User: Which surface of the target, a RidA family protein from Actinomycetes, does this 63-residue minibinder cover?

Target: MLVIDNPSTVAAPAGAYSHVARVDVGTGTLLFLSGQIALDDDGALVGPGDMAAQATRVFELIGAILAAHGATLADVVNIRTFLTDMAQLPQYGQVRRRVFTGPPPTSTTVEVSRLFRDGALLEVEVVAAVAAS

Starting binder: GKRKRFRVVEAKTEPVREEEAKLSLRVREYEKDGKTFIEVIYPTQDGSGTYWVLILILELVED

The predicted pose of the binder on its target:
Amino acid sequence: MLVIDNPSTVAAPAGAYSHVARVDVGTGTLLFLSGQIALDDDGALVGPGDMAAQATRVFELIGAILAAHGATLADVVNIRTFLTDMAQLPQYGQVRRRVFTGPPPTSTTVEVSRLFRDGALLEVEVVAAVAAS
Amino acid sequence: GKRKRFRVVEAKTEPVREEEAKLSLRVREYEKDGKTFIEVIYPTQDGSGTYWVLILILELVED
Repeated sequence: MLVIDNPSTVAAPAGAYSHVARVDVGTGTLLFLSGQIALDDDGALVGPGDMAAQATRVFELIGAILAAHGATLADVVNIRTFLTDMAQLPQYGQVRRRVFTGPPPTSTTVEVSRLFRDGALLEVEVVAAVAAS
Repeated sequence: GKRKRFRVVEAKTEPVREEEAKLSLRVREYEKDGKTFIEVIYPTQDGSGTYWVLILILELVED
């Protein structure tokens, strides 16, 4: 069963998309999150020029969306990161190490020419999987 | 009871053409050698407009 959702615990999407698709299967739940960028609740960019601040905000948003569906960052199985400047990968990596303290998710990180908001240094898209009790 | 979780057995992300990206999300449970798996085929688009597909295989395991 597929459910499309925008949890009330985060700001509405900045465009014509939804934050999360939930798929319930016999053995558990899959959560497919749209890519997040570092926006505050008013749609303003957090931490201009500051990769650590932006990455921290992005994982805060992801955590909030996951929590609305009974999941945590520990349930993330795949993460895709789109950076505007690969030279800032070490600064992003420091945040990643703090956020994922157990076995890390599978990961793809690429550089892109731009993201849909000027000043956004990264966008992060995750898939989470929660096994049924 | 014991906690269960999903372990990643395979994850691939590849760029695709727009017409291939029109495929829907597909999720399939199956059993092999007494183990339970989920196969995911997930077409997505990055923030720059490039189309991608994620192919993900998860195994149900107990801690």

Expert: It covers a face made mostly of β-strands. The binder's own strands lie across a hydrophobic patch that includes target Leu30, Phe32, Val77 and Val127, and extend to the polar Asn78 and Arg80 and the loop around Thr27. All structures and binding outcomes here are computed rather than measured.

User: What does Leu58Tyr do to the binder?

Expert: Leu58Tyr makes predicted binding far weaker. Binder Leu58 rests against target Val77, whereas the mutant cannot be placed reliably on the target. A bulky ring may not fit there, though no dependable contacts show this. The starting binder remains the parent sequence.

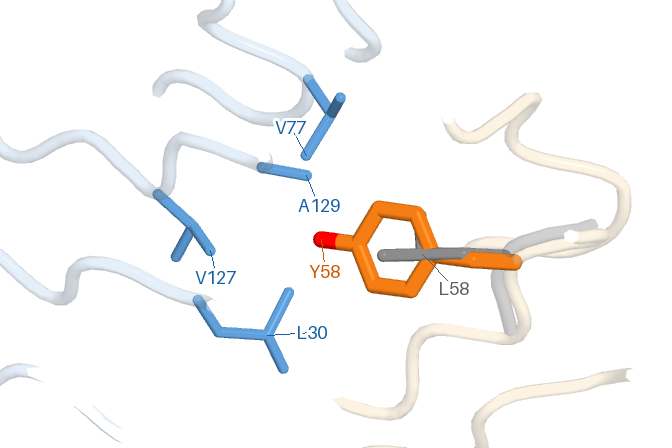
Leu58Tyr beside target Leu30, Val77, Val127 and Ala129, with the old side chain gray, the new one orange and target residues blue. Dashes in these pictures mark polar contacts in a single prediction; only those that persist from model to model count as bonds in the text.

User: What about Glu20Asp with Gly47Phe?

Expert: Predicted binding is stronger, and this mutant becomes the parent sequence. Binder position 20 has no lasting contact with either side chain. Gly47 only grazes the target, while Phe47 lies against the target loop of Arg114, Leu115 and Phe116. Burying the ring plausibly explains the gain, although the mutations are not tested separately.

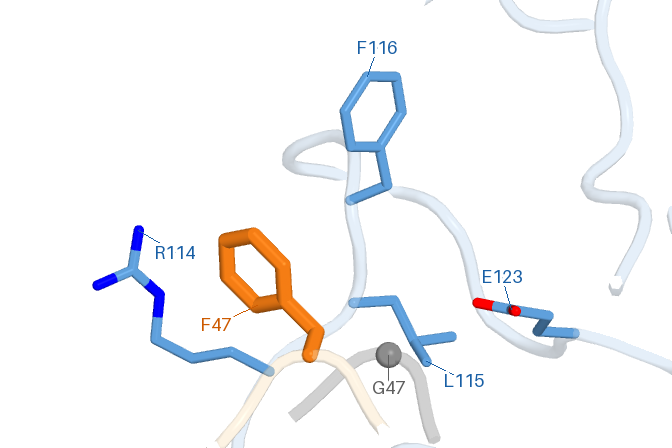
Gly47Phe with target Arg114, Leu115, Phe116 and Glu123.

User: And Val40Ile together with Phe47Gly?

Expert: The pair weakens predicted binding and is dropped. Ile40 keeps valine's contact with target Phe32 and adds Leu30, and binder Ile38 and Leu56 also gain contacts. Gly47, however, lets go of the target loop. That loss may outweigh the extra packing, but the isoleucine could carry its own cost.

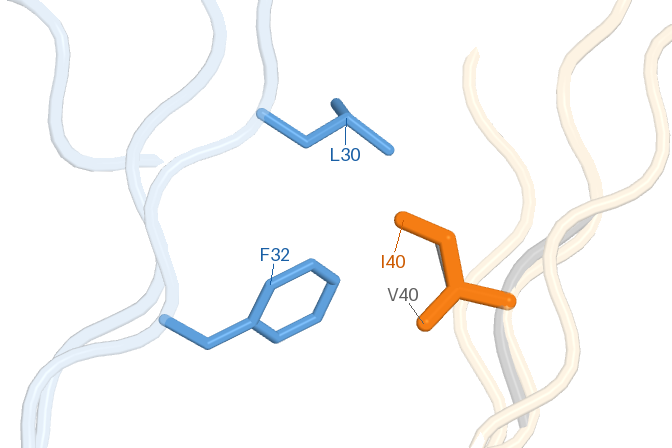
Val40Ile with target Leu30 and Phe32.

User: How does Pro43Ile fare?

Expert: Pro43Ile gives stronger predicted binding and joins the parent sequence. Neither residue steadily touches the target, but hydrogen bonds appear between binder Thr44 and target Glu125, and between the backbone of binder Val53 and target Arg80. Proline lacks the backbone NH used in sheet pairing, while isoleucine suits strands, so a more regular third strand may position its neighbours better.

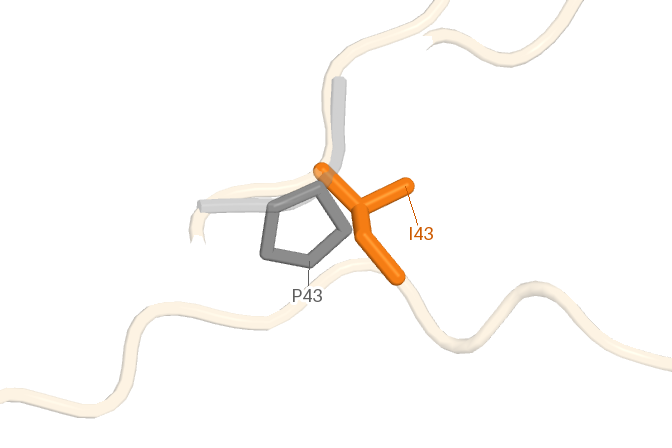
Pro43Ile, with no target residue near enough to draw.

User: What happens with Glu29Asp and Thr44Ile?

Expert: Predicted binding becomes much weaker, so neither is kept. Asp29 still hydrogen-bonds to target Thr27 and also reaches Val25 and Gly26. Ile44 has no hydroxyl and loses threonine's hydrogen bonds to target Arg80 and Glu125. Among other shifts, binder Thr13 leaves target Arg80 and Thr108. Disruption of this polar patch seems the likelier cause, though the pair leaves that open.

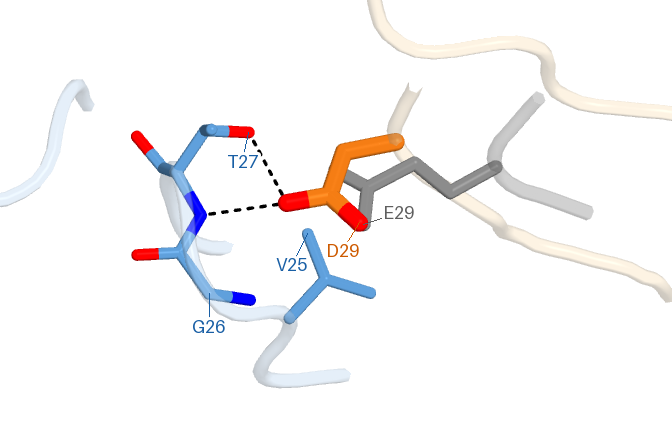
Glu29Asp with target Val25, Gly26 and Thr27.

User: What comes of Arg5Tyr plus Tyr42Gln?

Expert: This mutant has stronger predicted binding, and both mutations carry forward. Binder position 5 only brushes target Ala131, before and after. Tyr42 lies against target Phe32 and Val127; Gln42 keeps Phe32 and hydrogen-bonds to Arg80, while binder Thr44 and Val53 give up their bonds to that arginine. Glutamine may suit this border between hydrophobic and charged surface, but its share of the gain is not isolated.

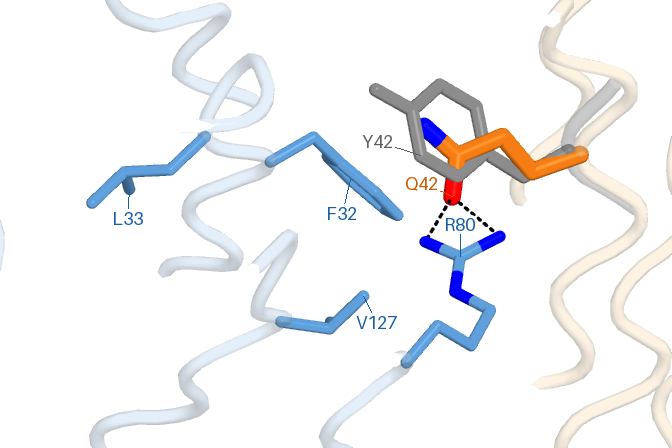
Tyr42Gln with target Phe32, Leu33, Arg80 and Val127.

User: How about Thr13Ser and Trp52Met?

Expert: Together they make predicted binding far weaker, and the parent sequence stands. Binder Thr13 sits against target Arg80 and Thr108, which serine hardly reaches. Trp52 covers target Phe82 and Val110, whereas methionine finds no stable partner. Both substitutions remove bulk, so lost packing at either site could be responsible.

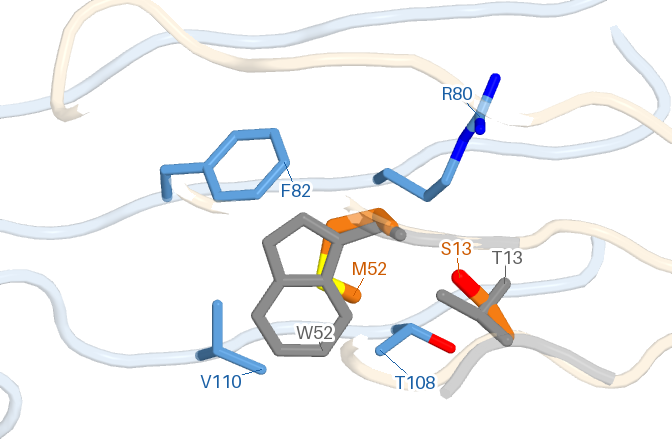
Thr13Ser and Trp52Met with target Arg80, Phe82, Thr108 and Val110.

User: What does Glu29Ile do alone?

Expert: Glu29Ile weakens predicted binding and is set aside. The glutamate hydrogen-bonds to the backbone of target Gly26 and Thr27 and to the Thr27 side chain. Isoleucine retains only the contact with Val25. This loop appears to prefer a partner that can accept hydrogen bonds.

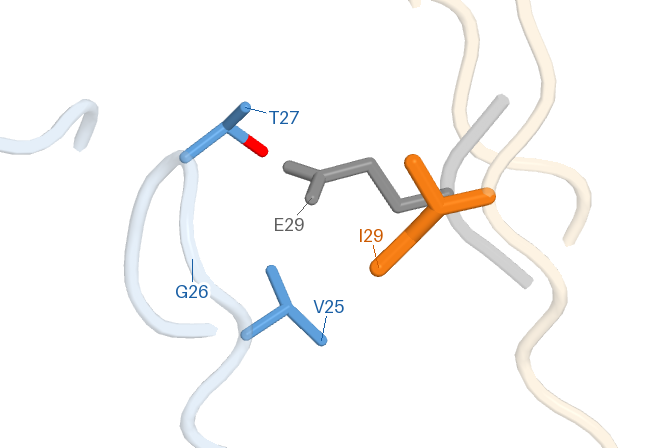
Glu29Ile with target Val25, Gly26 and Thr27.

User: And Leu25Arg combined with Leu58Lys?

Expert: Predicted binding is far weaker, so both leucines stay. They normally meet target Phe32 and Val77, respectively, and the mutant has no trustworthy bound arrangement. Burying charges against hydrophobic residues is costly, which offers a likely explanation without singling out either mutation.

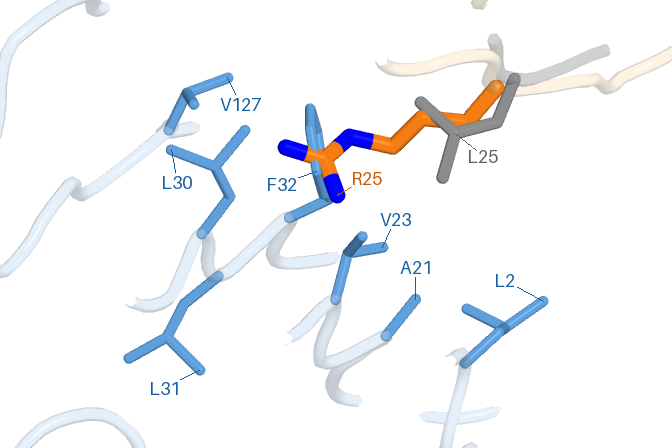
Leu25Arg, overlaid on the parent sequence's pose, with target residues including Val23, Leu30, Phe32 and Val127.

User: What is the effect of Ala11Leu?

Expert: Weaker predicted binding follows, and alanine is retained. Both side chains touch target Thr106, so the contacts do not explain the difference. Space may simply be limited there.

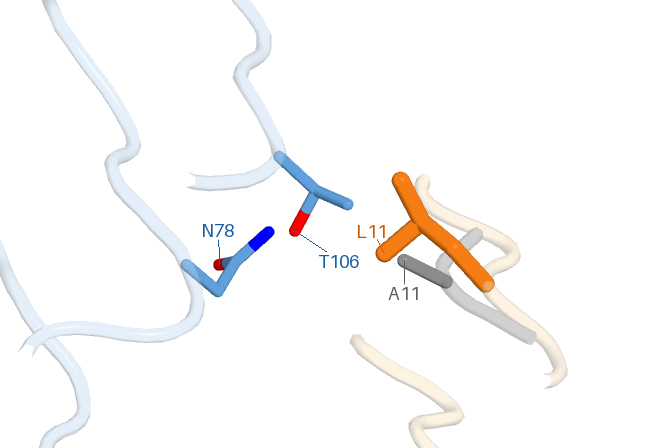
Ala11Leu with target Asn78 and Thr106.

User: How does Phe47Gly do alongside Ser48Asn?

Expert: The mutant is predicted to bind more weakly and is not kept. Asn48 hydrogen-bonds to target Ser113, which serine only skims, but Gly47 gives up close packing with Arg114, Leu115 and Phe116. Both mutants that remove Phe47 fall behind, suggesting that the ring matters, although each carries a second mutation.

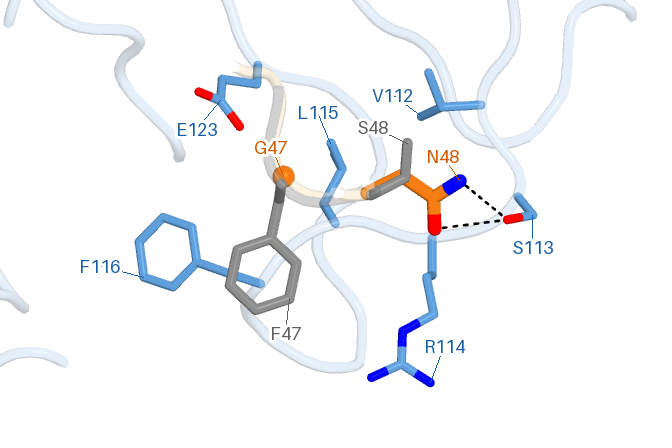
Phe47Gly and Ser48Asn with target residues including Ser113, Arg114, Leu115 and Phe116.

User: What about Leu56Phe?

Expert: With Leu56Phe, predicted binding is much weaker, so leucine remains. Binder Leu56 contacts target Asn78 and Val127; phenylalanine keeps Val127 but trades Asn78 for Val77. Binder Thr13 also loses its contact with target Arg80, and Thr44 its hydrogen bond to Glu125. The larger ring may nudge the sheet out of position.

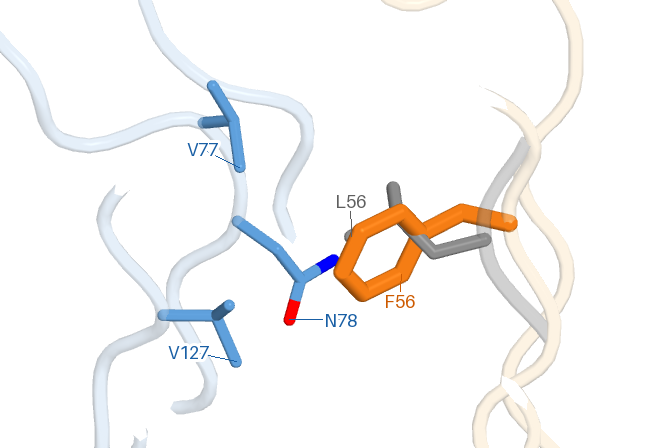
Leu56Phe with target Val77, Asn78 and Val127.

User: What do Val40His and Leu54Ser give?

Expert: They give far weaker predicted binding, and neither is adopted. In the parent sequence, Val40 meets target Phe32 and Leu54 lies along target Asn78 and Arg80. The mutant's placement is too uncertain to read contacts from. Making two central nonpolar side chains polar probably undermines the packing.

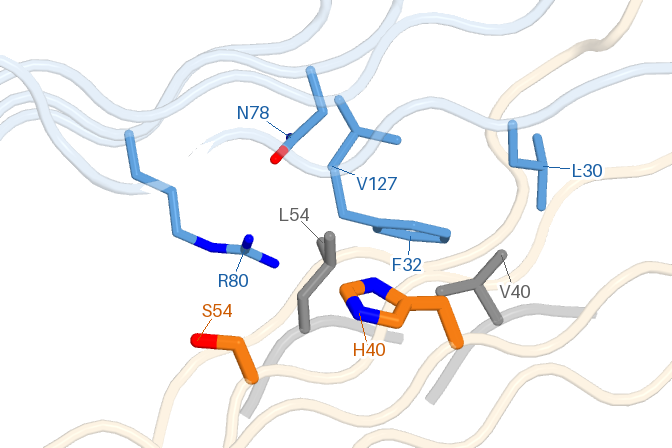
Leu54Ser and Val40His with target Leu30, Phe32, Asn78, Arg80 and Val127.

User: And Val9Ala?

Expert: Val9Ala leaves predicted binding essentially unchanged, and the parent sequence keeps valine. Neither side chain has a persistent target contact, which fits that result. Binder Glu29 loses its contact with target Val25 and its bond to Gly26, apparently at little cost.

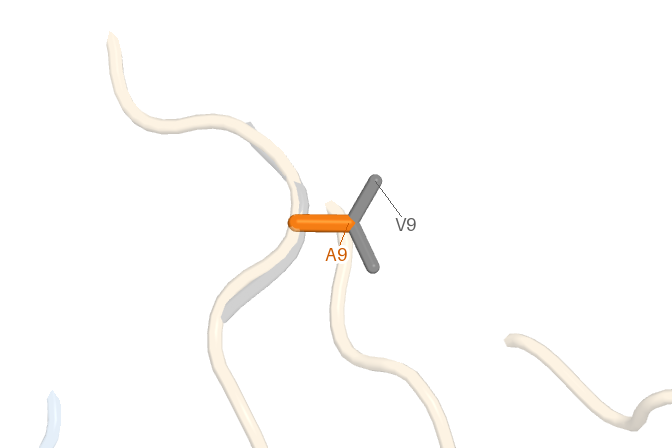
Val9Ala, with no target residue close enough to show.

User: How do Phe6Met and Thr44Ser turn out?

Expert: Predicted binding weakens, and both are discarded. Binder Phe6 spans target Thr27, Gly28, Ala129, Val130 and Ala131, while methionine reaches only the alanines. Ser44 preserves the hydrogen bond to target Glu125 but not threonine's packing against it. Binder Phe47 also shifts, leaving target Arg114 and meeting Tyr17, Gly35 and Ile37. Reduced packing at either mutated site may account for the decline.

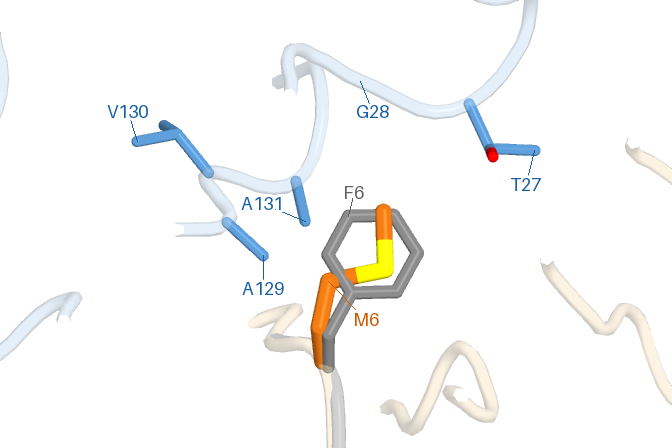
Phe6Met with target Thr27, Gly28, Ala129, Val130 and Ala131.

User: What happens with Ile38Gln and Leu60Arg?

Expert: Predicted binding is far weaker, leaving the parent sequence as it is. Gln38 and Arg60 keep their predecessors' contacts with target Val25 and Thr27, respectively. Gln38 adds a hydrogen bond to the Val25 backbone, and Arg60 adds bonds to Thr27 and the Ala132 backbone. These contacts do not explain the drop; perhaps the new bonds fail to repay the cost of stripping water from polar groups.

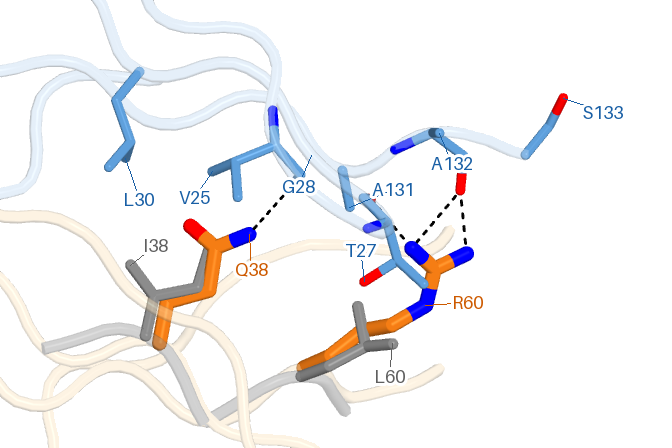
Leu60Arg and Ile38Gln with target residues including Val25, Thr27 and Ala132.

User: Which sequence is best overall?

Expert: The best carries Arg5Tyr, Glu20Asp, Tyr42Gln, Pro43Ile and Gly47Phe. Its predicted binding is far stronger than the starting binder's, and its interface is modelled with confidence.

Final binder: GKRKYFRVVEAKTEPVREEDAKLSLRVREYEKDGKTFIEVIQITQDFSGTYWVLILILELVED

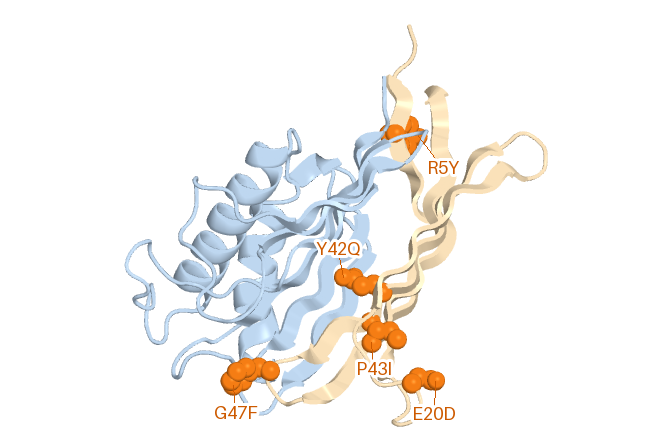
The whole final complex, with the target pale blue, the binder pale orange and side chains that differ from the start as orange spheres.

User: So what does this target want from a binder?

Expert: The predictions favor a sheet with a centre of moderately sized aliphatic side chains: binder Leu25 and Val40 on target Phe32, and Leu54, Leu56 and Leu58 across target Val77, Asn78, Arg80 and Val127. Around that centre they favor aromatics, with Phe6 near target Ala129, Trp52 on target Phe82 and Val110, and Phe47 on the target loop from Arg114 to Phe116, although the evidence for these rings comes from paired mutations.

Polar residues appear useful at particular sites: a hydrogen-bond acceptor at binder position 29 for the target's Thr27 loop, Gln42 for target Arg80 and Thr44 for target Glu125. The predictions also prefer a small residue at binder position 11 and a strand-forming one over proline at 43. They argue against rings at 56 or 58, against charged or polar replacements in the aliphatic centre, and against making positions 38 and 60 polar together, even when that adds hydrogen bonds.